The target was an HPt domain-containing protein from Duganella, possibly a single domain of a larger chain. Its binding site was a mostly helical surface, with leucines and a methionine bordered by polar and charged residues.

Target sequence: MSTAIYQAIDPAVLMRLAGDRSTFRVLAQTFMEHAPELFRQLVSALQRGDYAAIGRLSHSLKGMTTLVGADRLTAQLQALEVAARSQQPAETPELGRLFMQVLTEVTASVEDDSIAA

Starting binder, a 79-residue miniprotein: NRYKEGLKRFLDIFKSNVKDAKIIKAIKDLIEADDDTFKSALDTLIRELNKYKKENGDDDAIVDFLLAFLKNIRKKEDQ

Predicted complex (target, then binder):
Amino acid sequence: MSTAIYQAIDPAVLMRLAGDRSTFRVLAQTFMEHAPELFRQLVSALQRGDYAAIGRLSHSLKGMTTLVGADRLTAQLQALEVAARSQQPAETPELGRLFMQVLTEVTASVEDDSIAA
Amino acid sequence: NRYKEGLKRFLDIFKSNVKDAKIIKAIKDLIEADDDTFKSALDTLIRELNKYKKENGDDDAIVDFLLAFLKNIRKKEDQ
Repeated sequence: MSTAIYQAIDPAVLMRLAGDRSTFRVLAQTFMEHAPELFRQLVSALQRGDYAAIGRLSHSLKGMTTLVGADRLTAQLQALEVAARSQQPAETPELGRLFMQVLTEVTASVEDDSIAA
Repeated sequence: NRYKEGLKRFLDIFKSNVKDAKIIKAIKDLIEADDDTFKSALDTLIRELNKYKKENGDDDAIVDFLLAFLKNIRKKEDQ
């Protein structure tokens, strides 16, 4: 089974939760429906230095990224959440690029029937 | 029931993240439900999750994922 197109996510993580392709598609689509808006809000909060919002939004988005096995993005969101609790900035220089890569790969996974439990 | 593995994974996630005793109990009850009680246990968990969202806000994505999972199961049970 080829995994060459999944560098930012691990679809096996979501598949073990879902148990079948139909449920996998529903959960991947749930990510696509919610994650972009949460990310836009997180970027806005980062630009404003709103640490309460940064902490809240990083936590929510981290929950989603964990489910799709996006380990690198999850680690950056964890760092943001921890720093926000202490009202400190954190360096996340590739956050936007990594989020877009995760979103692209989750989107591709919806149509990828080779992902099996 | 065939959904036990997924429900057990959600249970582990909820114990670590949400820590709501009513939700945890409702997940456990659904895991242990037999054919006669499965649909009722499923509807109960959906109601408790919707109540949780109303009382605690939409800050926890895990609730939305569990709801999506349960609604998909509910749809299959009606077929």

All structures and binding outcomes described here were computed, not measured.

At the start, binder helix 1 laid Arg9 and Phe10 against target Leu17. On binder helix 4, Phe65 met a largely hydrophobic patch formed by target Leu27, Thr30, Phe31, Met64 and Leu67. Farther along, binder Asn72 hydrogen-bonded to target Thr23, and binder Lys76 formed a salt bridge with target Asp20. This design was the first running best.

## Variant 1: F14L+D64M+F69H

Binder Phe14 had no stable contact, Asp64 grazed target Thr30 and His34, and Phe69 rested on target Thr23 and Leu27. The variant was predicted to bind far less tightly than the running best.

The binder shifted, bringing its Met64 against target Met64 and its His69 against target Val26. The links to target Thr23 and Asp20 broke, which may explain the loss.

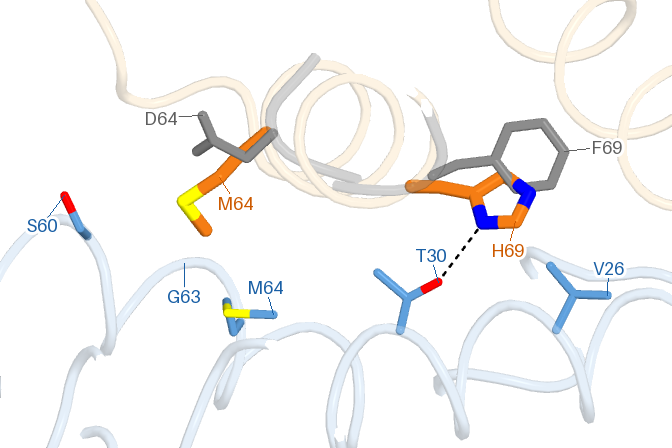
F69H and D64M near target Val26, Thr30 and Met64, with the old binder laid onto the new pose, old side chains gray, new ones orange and target residues blue. The close-ups each come from a single predicted structure, whose polar contacts are dashed; the text counts only contacts that most of the models share.

## Variant 2: F10Y+A61R+F65V

Binder Phe10 touched target Leu17, Ala61 touched target Met64, and Phe65 filled the hydrophobic patch. The modelled interface was worse than that of the running best.

Binder Tyr10 added target Leu67, and Arg61 reached target His34 and Leu38, but Val65 kept only target Thr30 and Leu67. Valine's short, branched side chain may have covered the patch poorly.

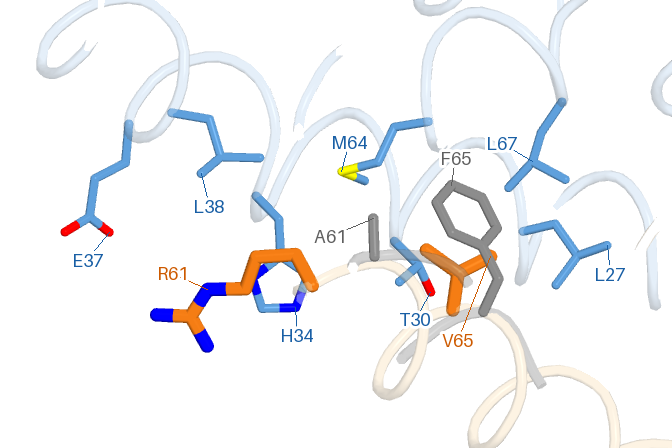
F65V and A61R among target Leu27, Thr30, His34, Leu38 and Leu67.

## Variant 3: A61P+A68W+F69I

Binder Ala61 lay against target Met64, Ala68 against target Thr30, and Phe69 against target Thr23 and Leu27. The predicted effect was much weaker binding.

No reliable pose emerged. Proline can disturb a helix, and tryptophan may not have fitted where alanine had.

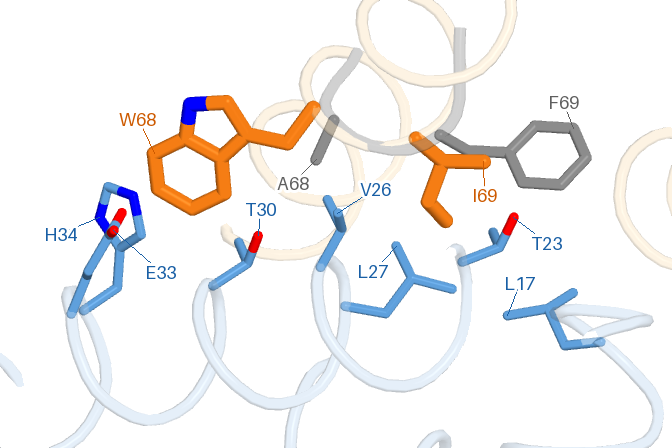
A68W and F69I, laid onto the earlier design's pose, near target Thr23, Leu27 and Thr30.

## Variant 4: D64M+I73V+E77L

Binder Asp64 only brushed target Thr30 and His34, while Ile73 and Glu77 had no lasting contact. With these replacements, predicted binding improved, and all three entered the running best.

Binder Met64 settled against target Thr30, His34 and Met64, whereas Val73 and Leu77 stayed clear. Hydrogen bonds appeared from binder Tyr3 to target Asp20 and binder Asn72 to target Ser22. Methionine plausibly suited the patch's edge better than a carboxylate, which is costly to bury, although it had not rescued variant 1.

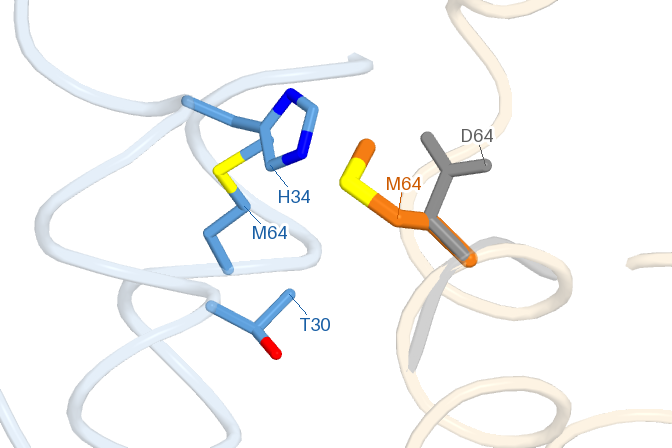
D64M beside target Thr30, His34 and Met64.

## Variant 5: R9K+F65I+F69M

Binder Arg9 leaned on target Arg16 and Leu17, Phe65 occupied the patch, and Phe69 touched target Ala18, Thr23 and Leu27. The model made this binder far looser than the running best.

Binder Lys9 held no contact, Ile65 lost target Leu27 and Phe31, and Met69 lost target Ala18. Thinner packing on both helices probably outweighed relief from having two arginines close together.

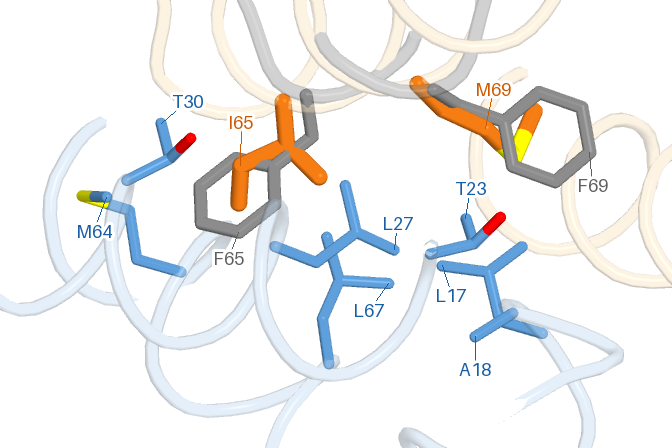
F65I and F69M near target Ala18, Thr23, Leu27, Thr30 and Leu67.

## Variant 6: Y3D+F10K+F65Y

Binder Tyr3 hydrogen-bonded to target Asp20, Phe10 touched target Leu17, and Phe65 sat in the patch. The complex was predicted to be much weaker than the running best.

The pose moved and binder Asp3 made no contact. Binder Lys10 turned to target Asp20 and the Ala18 backbone, while Tyr65 hydrogen-bonded to the target Met64 backbone. These polar bonds apparently could not compensate for the disturbed hydrophobic packing.

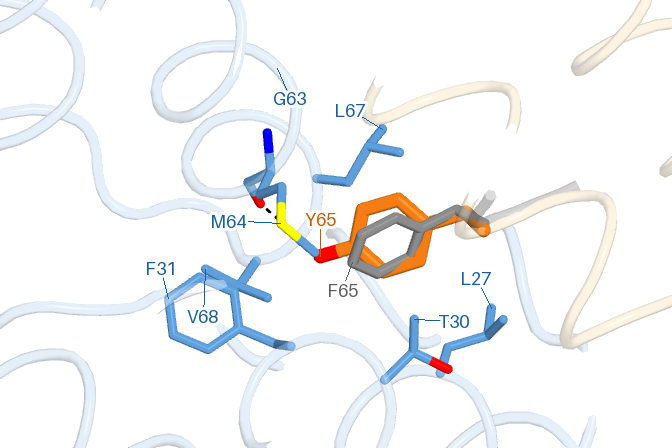
F65Y among target Leu27, Thr30, Phe31, Met64 and Leu67.

## Variant 7: F65L+F69N+N72Q

Binder Phe65 covered the patch, and Phe69 touched target Ala18, Thr23 and Leu27. Binder Asn72 hydrogen-bonded to target Ser22 and Thr23 and rested on Val26. The computed interface was better than that of the running best, and all three replacements were kept.

Binder Leu65 touched target Thr30, Met64 and Leu67, Asn69 touched target Leu27, and Gln72 retained target Thr23 and Val26. Meanwhile, binder Phe10 gained target Leu27 and Leu67, and Ile13 gained target Leu17. Removing two rings from helix 4 may have let helix 1 settle closer.

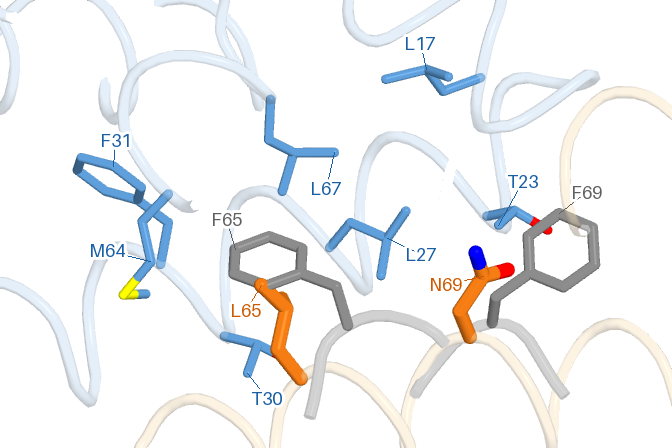
F65L and F69N near target Thr23, Leu27, Thr30, Met64 and Leu67.

## Variant 8: E5K+N17Y+N69H

Binder Glu5 had no regular partner, Asn17 hydrogen-bonded to the target His59 backbone, and Asn69 touched target Leu27. The predicted effect was stronger binding, so this variant became the running best.

Binder Tyr17 spread across target His59, Lys62 and Gly63, His69 stayed on target Leu27, and Lys5 remained free. Binder Arg2 and Arg9 gained hydrogen bonds to the backbone of target Ala117 and Arg16, respectively. Glycine leaves room for a flat ring, making Tyr17 a plausible contributor, though it was not tested alone.

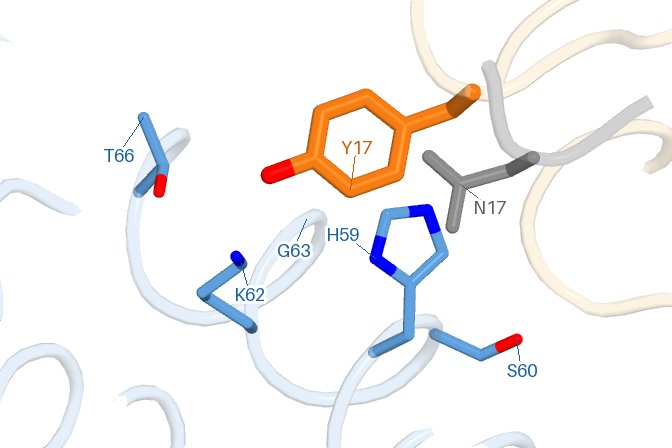
N17Y beside target His59, Lys62 and Gly63.

## Variant 9: R2M+R9K+I62K

Binder Arg2 touched target Gly19, Arg2 and Arg9 held their backbone hydrogen bonds, and Ile62 rested on target Ser60. With these replacements, modelled binding weakened sharply.

Binder Met2 and Lys9 scarcely reached the target, although Lys62 hydrogen-bonded to target Ser60. Lysine preserved the charge at position 9, suggesting that arginine's reach and broad hydrogen-bonding tip mattered more.

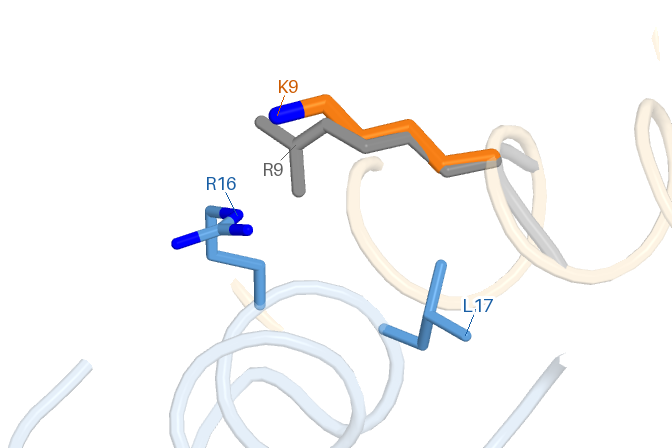
R9K beside target Arg16 and Leu17.

## Variant 10: Y17A+H69Q+K76Y

Binder Tyr17 covered target His59, Lys62 and Gly63, His69 touched target Leu27, and Lys76 bonded to target Asp20 and Ser22. This binder was predicted to be much looser than the running best.

Binder Gln69 added a hydrogen bond to the target Leu17 backbone, but Ala17 hardly met the target, and Tyr76 offered target Asp20 only a hydrogen bond. Losing both the ring's packing and the salt bridge was probably costly.

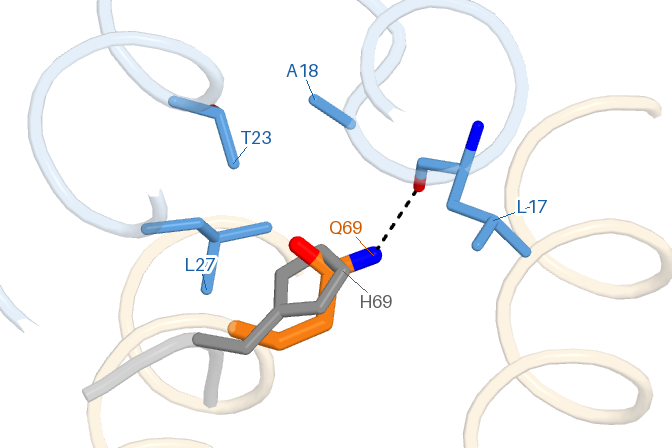
H69Q near target Leu17, Ala18, Thr23 and Leu27.

## Variant 11: G6E+L65I+Q72R

Binder Gly6 skimmed target Arg16 and Leu17, Leu65 touched target Thr30 and Leu67, and Gln72 met target Ser22, Thr23 and Val26. The variant was expected to bind far less tightly than the running best.

Binder Glu6 still only skimmed the surface, Ile65 added target Met64, and Arg72 touched the same residues as glutamine. These local contacts did not explain the drop, but binder Arg2 and Arg9 lost their backbone bonds.

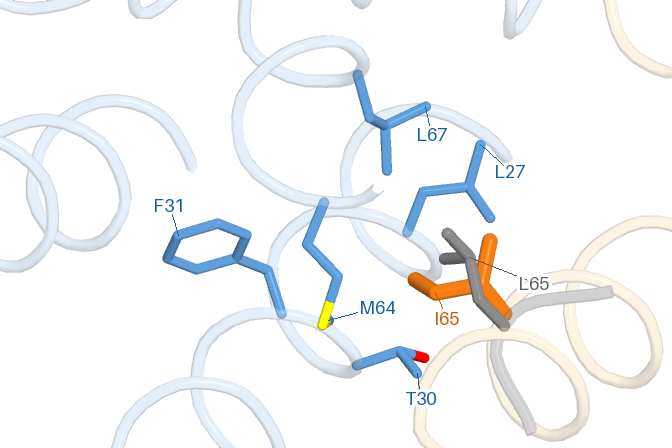
L65I among target Leu27, Thr30, Met64 and Leu67.

## Variant 12: R2V+L65W+H69M

Binder Arg2 engaged target Gly19 and Ala117, Leu65 lay on target Thr30 and Leu67, and His69 lay on target Leu27. The predicted interface was far worse than that of the running best.

Binder Trp65 spanned the patch, reaching target Val68 and hydrogen-bonding to the target Leu27 backbone, while Met69 kept target Leu27. However, binder Val2 lost contact and Arg9 lost its backbone bond. Extra packing at the centre may have come at the expense of the edge.

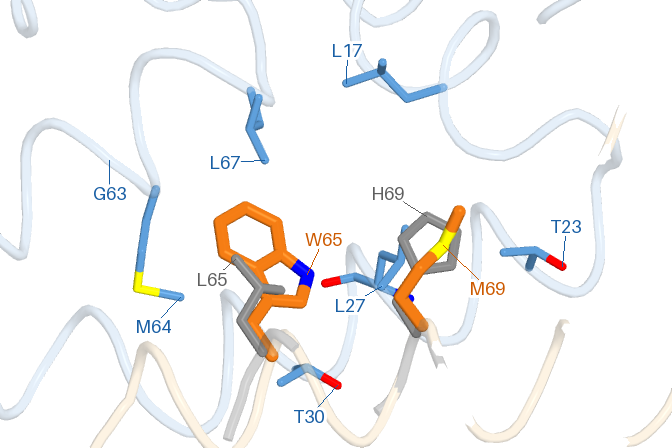
L65W and H69M near target Leu27, Thr30, Met64 and Leu67.

## Variant 13: L7V+Y17L+L65F

Binder Leu7 grazed target Leu17, Tyr17 covered target His59, Lys62 and Gly63, and Leu65 touched target Thr30 and Leu67. The computed effect was much weaker binding.

Binder Phe65 recovered its original contacts, but Val7 touched nothing, Leu17 kept only target His59, and both arginine backbone bonds vanished. Leucine seemed a poor substitute for a flat ring at position 17.

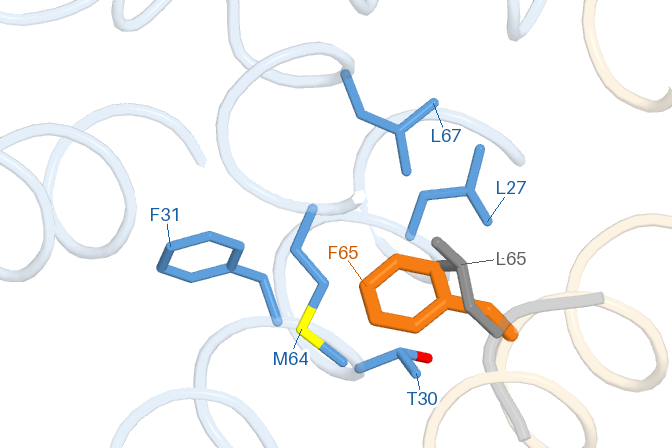
L65F among target Leu27, Thr30, Phe31, Met64 and Leu67.

## Variant 14: L65W+A68M+H69Y

Binder Leu65 and Ala68 shared target Thr30, Leu65 also touched target Leu67, and His69 touched target Leu27. With these replacements, predicted binding fell steeply.

The binder could not be placed with confidence. Enlarging three neighbours on one helix face probably overcrowded the interface.

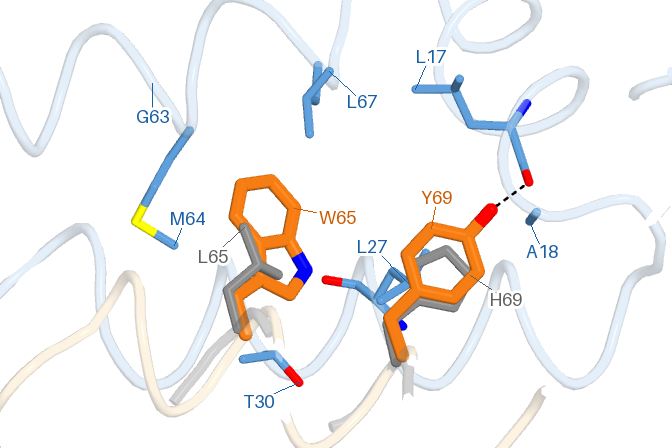
L65W and H69Y, laid near target Leu27, Thr30, Met64 and Leu67.

## Variant 15: Y3R+F10Y+Q72D

Binder Tyr3 brushed target Ala18, Gly19 and Asp20, and Phe10 touched target Leu17 and Leu67. Binder Gln72 hydrogen-bonded to target Ser22 and rested on Thr23 and Val26. The modelled binder was far looser than the running best.

Binder Arg3 gained a salt bridge to target Asp20, and Tyr10 kept both leucines. Binder Asp72 hydrogen-bonded to target Thr23 but lost its packing, perhaps because it was short and charged.

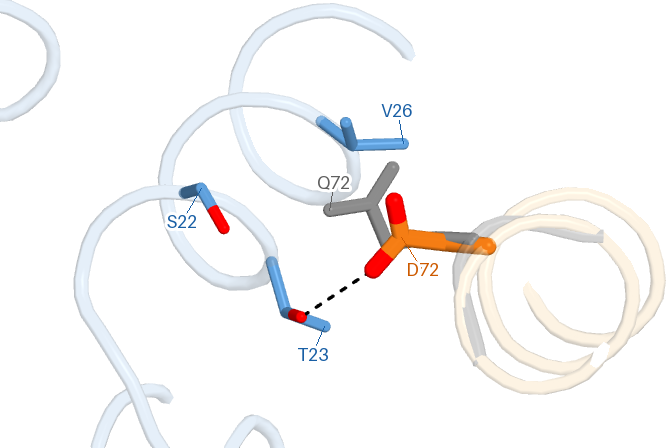
Q72D beside target Ser22, Thr23 and Val26.

## Variant 16: F10Y+A61E+A68P

Binder Phe10 rested on target Leu17 and Leu67, Ala61 on target Leu38, and Ala68 on target Thr30. The complex was predicted to be far weaker than the running best.

There was no dependable pose to inspect. Proline lacks the backbone hydrogen that a helix needs, so Pro68 may have distorted binder helix 4.

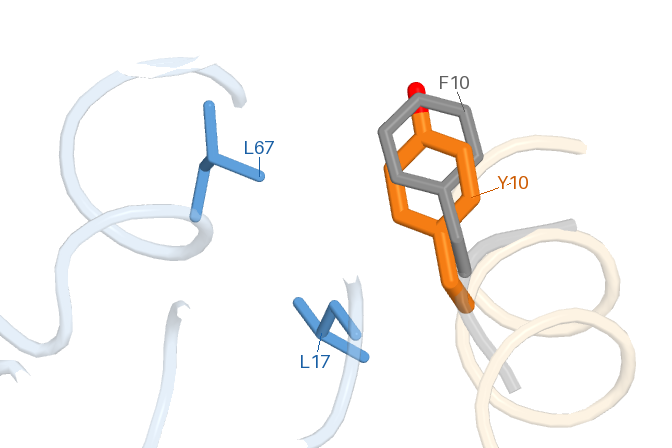
F10Y, laid onto the earlier design's pose, beside target Leu17 and Leu67.

## Variant 17: Y17F+Q72E+K76Y

Binder Tyr17 covered target His59, Lys62 and Gly63, Gln72 met target Ser22, Thr23 and Val26, and Lys76 bonded to target Asp20 and Ser22. The computed interface was worse than that of the running best.

Binder Phe17 and Glu72 preserved their predecessors' contacts, and Tyr76 hydrogen-bonded to target Asp20. Losing the salt bridge while adding negative charge near that aspartate was a plausible cause.

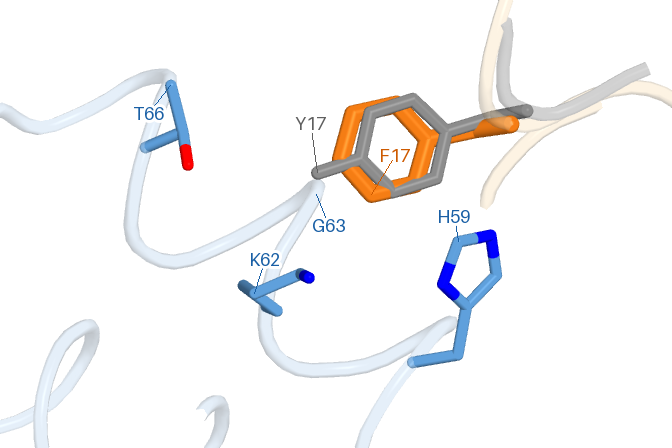
Y17F beside target His59, Lys62 and Gly63.

## Variant 18: L7F+Y17D+M64H

Binder Leu7 lightly touched target Leu17, Tyr17 lay across target His59, Lys62 and Gly63, and Met64 rested on target His34. The predicted effect was a large loss of binding.

Binder Phe7 found no partner, His64 kept target His34, and Asp17 only hydrogen-bonded to target His59. Both arginine backbone bonds also disappeared. A single polar bond apparently could not replace the ring's packing.

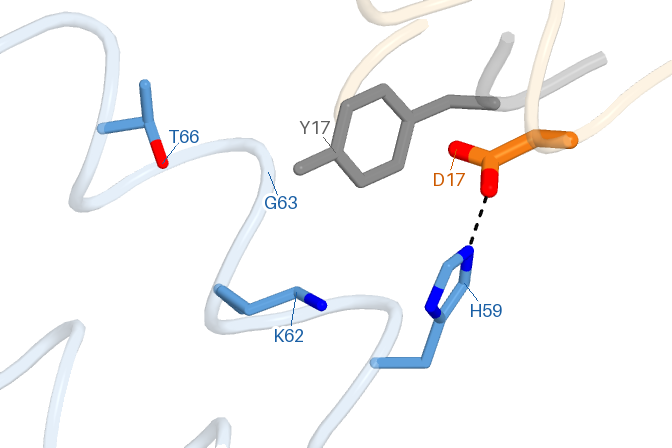
Y17D beside target His59, Lys62 and Gly63.

## The overall best design

Variant 8 was the overall best, with a confidently modelled interface and predicted binding far stronger than at the start. It carried E5K+N17Y+D64M+F65L+F69H+N72Q+I73V+E77L.

Final sequence: NRYKKGLKRFLDIFKSYVKDAKIIKAIKDLIEADDDTFKSALDTLIRELNKYKKENGDDDAIVMLLLAHLKQVRKKLDQ

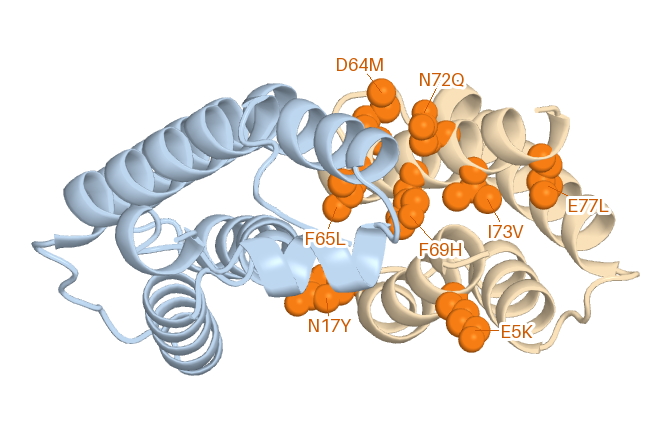
The whole final complex, with the target pale blue, the binder pale orange and side chains that differ from the start as orange spheres.

## What the target wanted from a binder

Because replacements always came in threes, each preference remained an inference. On binder helix 1, the predictions favored an aromatic ring at position 17, preferably tyrosine, over target His59, Lys62 and Gly63. They also favored Phe10 against target Leu17 and Leu67, and arginines at positions 2 and 9 to reach the target backbone.

On binder helix 4, they favored moderate bulk: Met64 beside target His34, Leu65 on target Thr30 and Leu67, small Ala61 and Ala68, and histidine or asparagine at position 69 by target Leu27. Histidine there appeared only in the best design's smaller-ringed setting, having fared badly alongside Phe65 in variant 1. At the polar edge, they favored neutral Gln72 near target Ser22 and Thr23, with Lys76 paired to target Asp20.

The predictions disfavored variants with proline in helix 4, large residues at position 68, charge at position 72, or removal of the ring at position 17. At position 65, they disfavored valine, isoleucine and, once leucine was in place, a return to aromatic bulk. Extra contacts at that one position did not improve predicted binding when helix 1 lost its hold.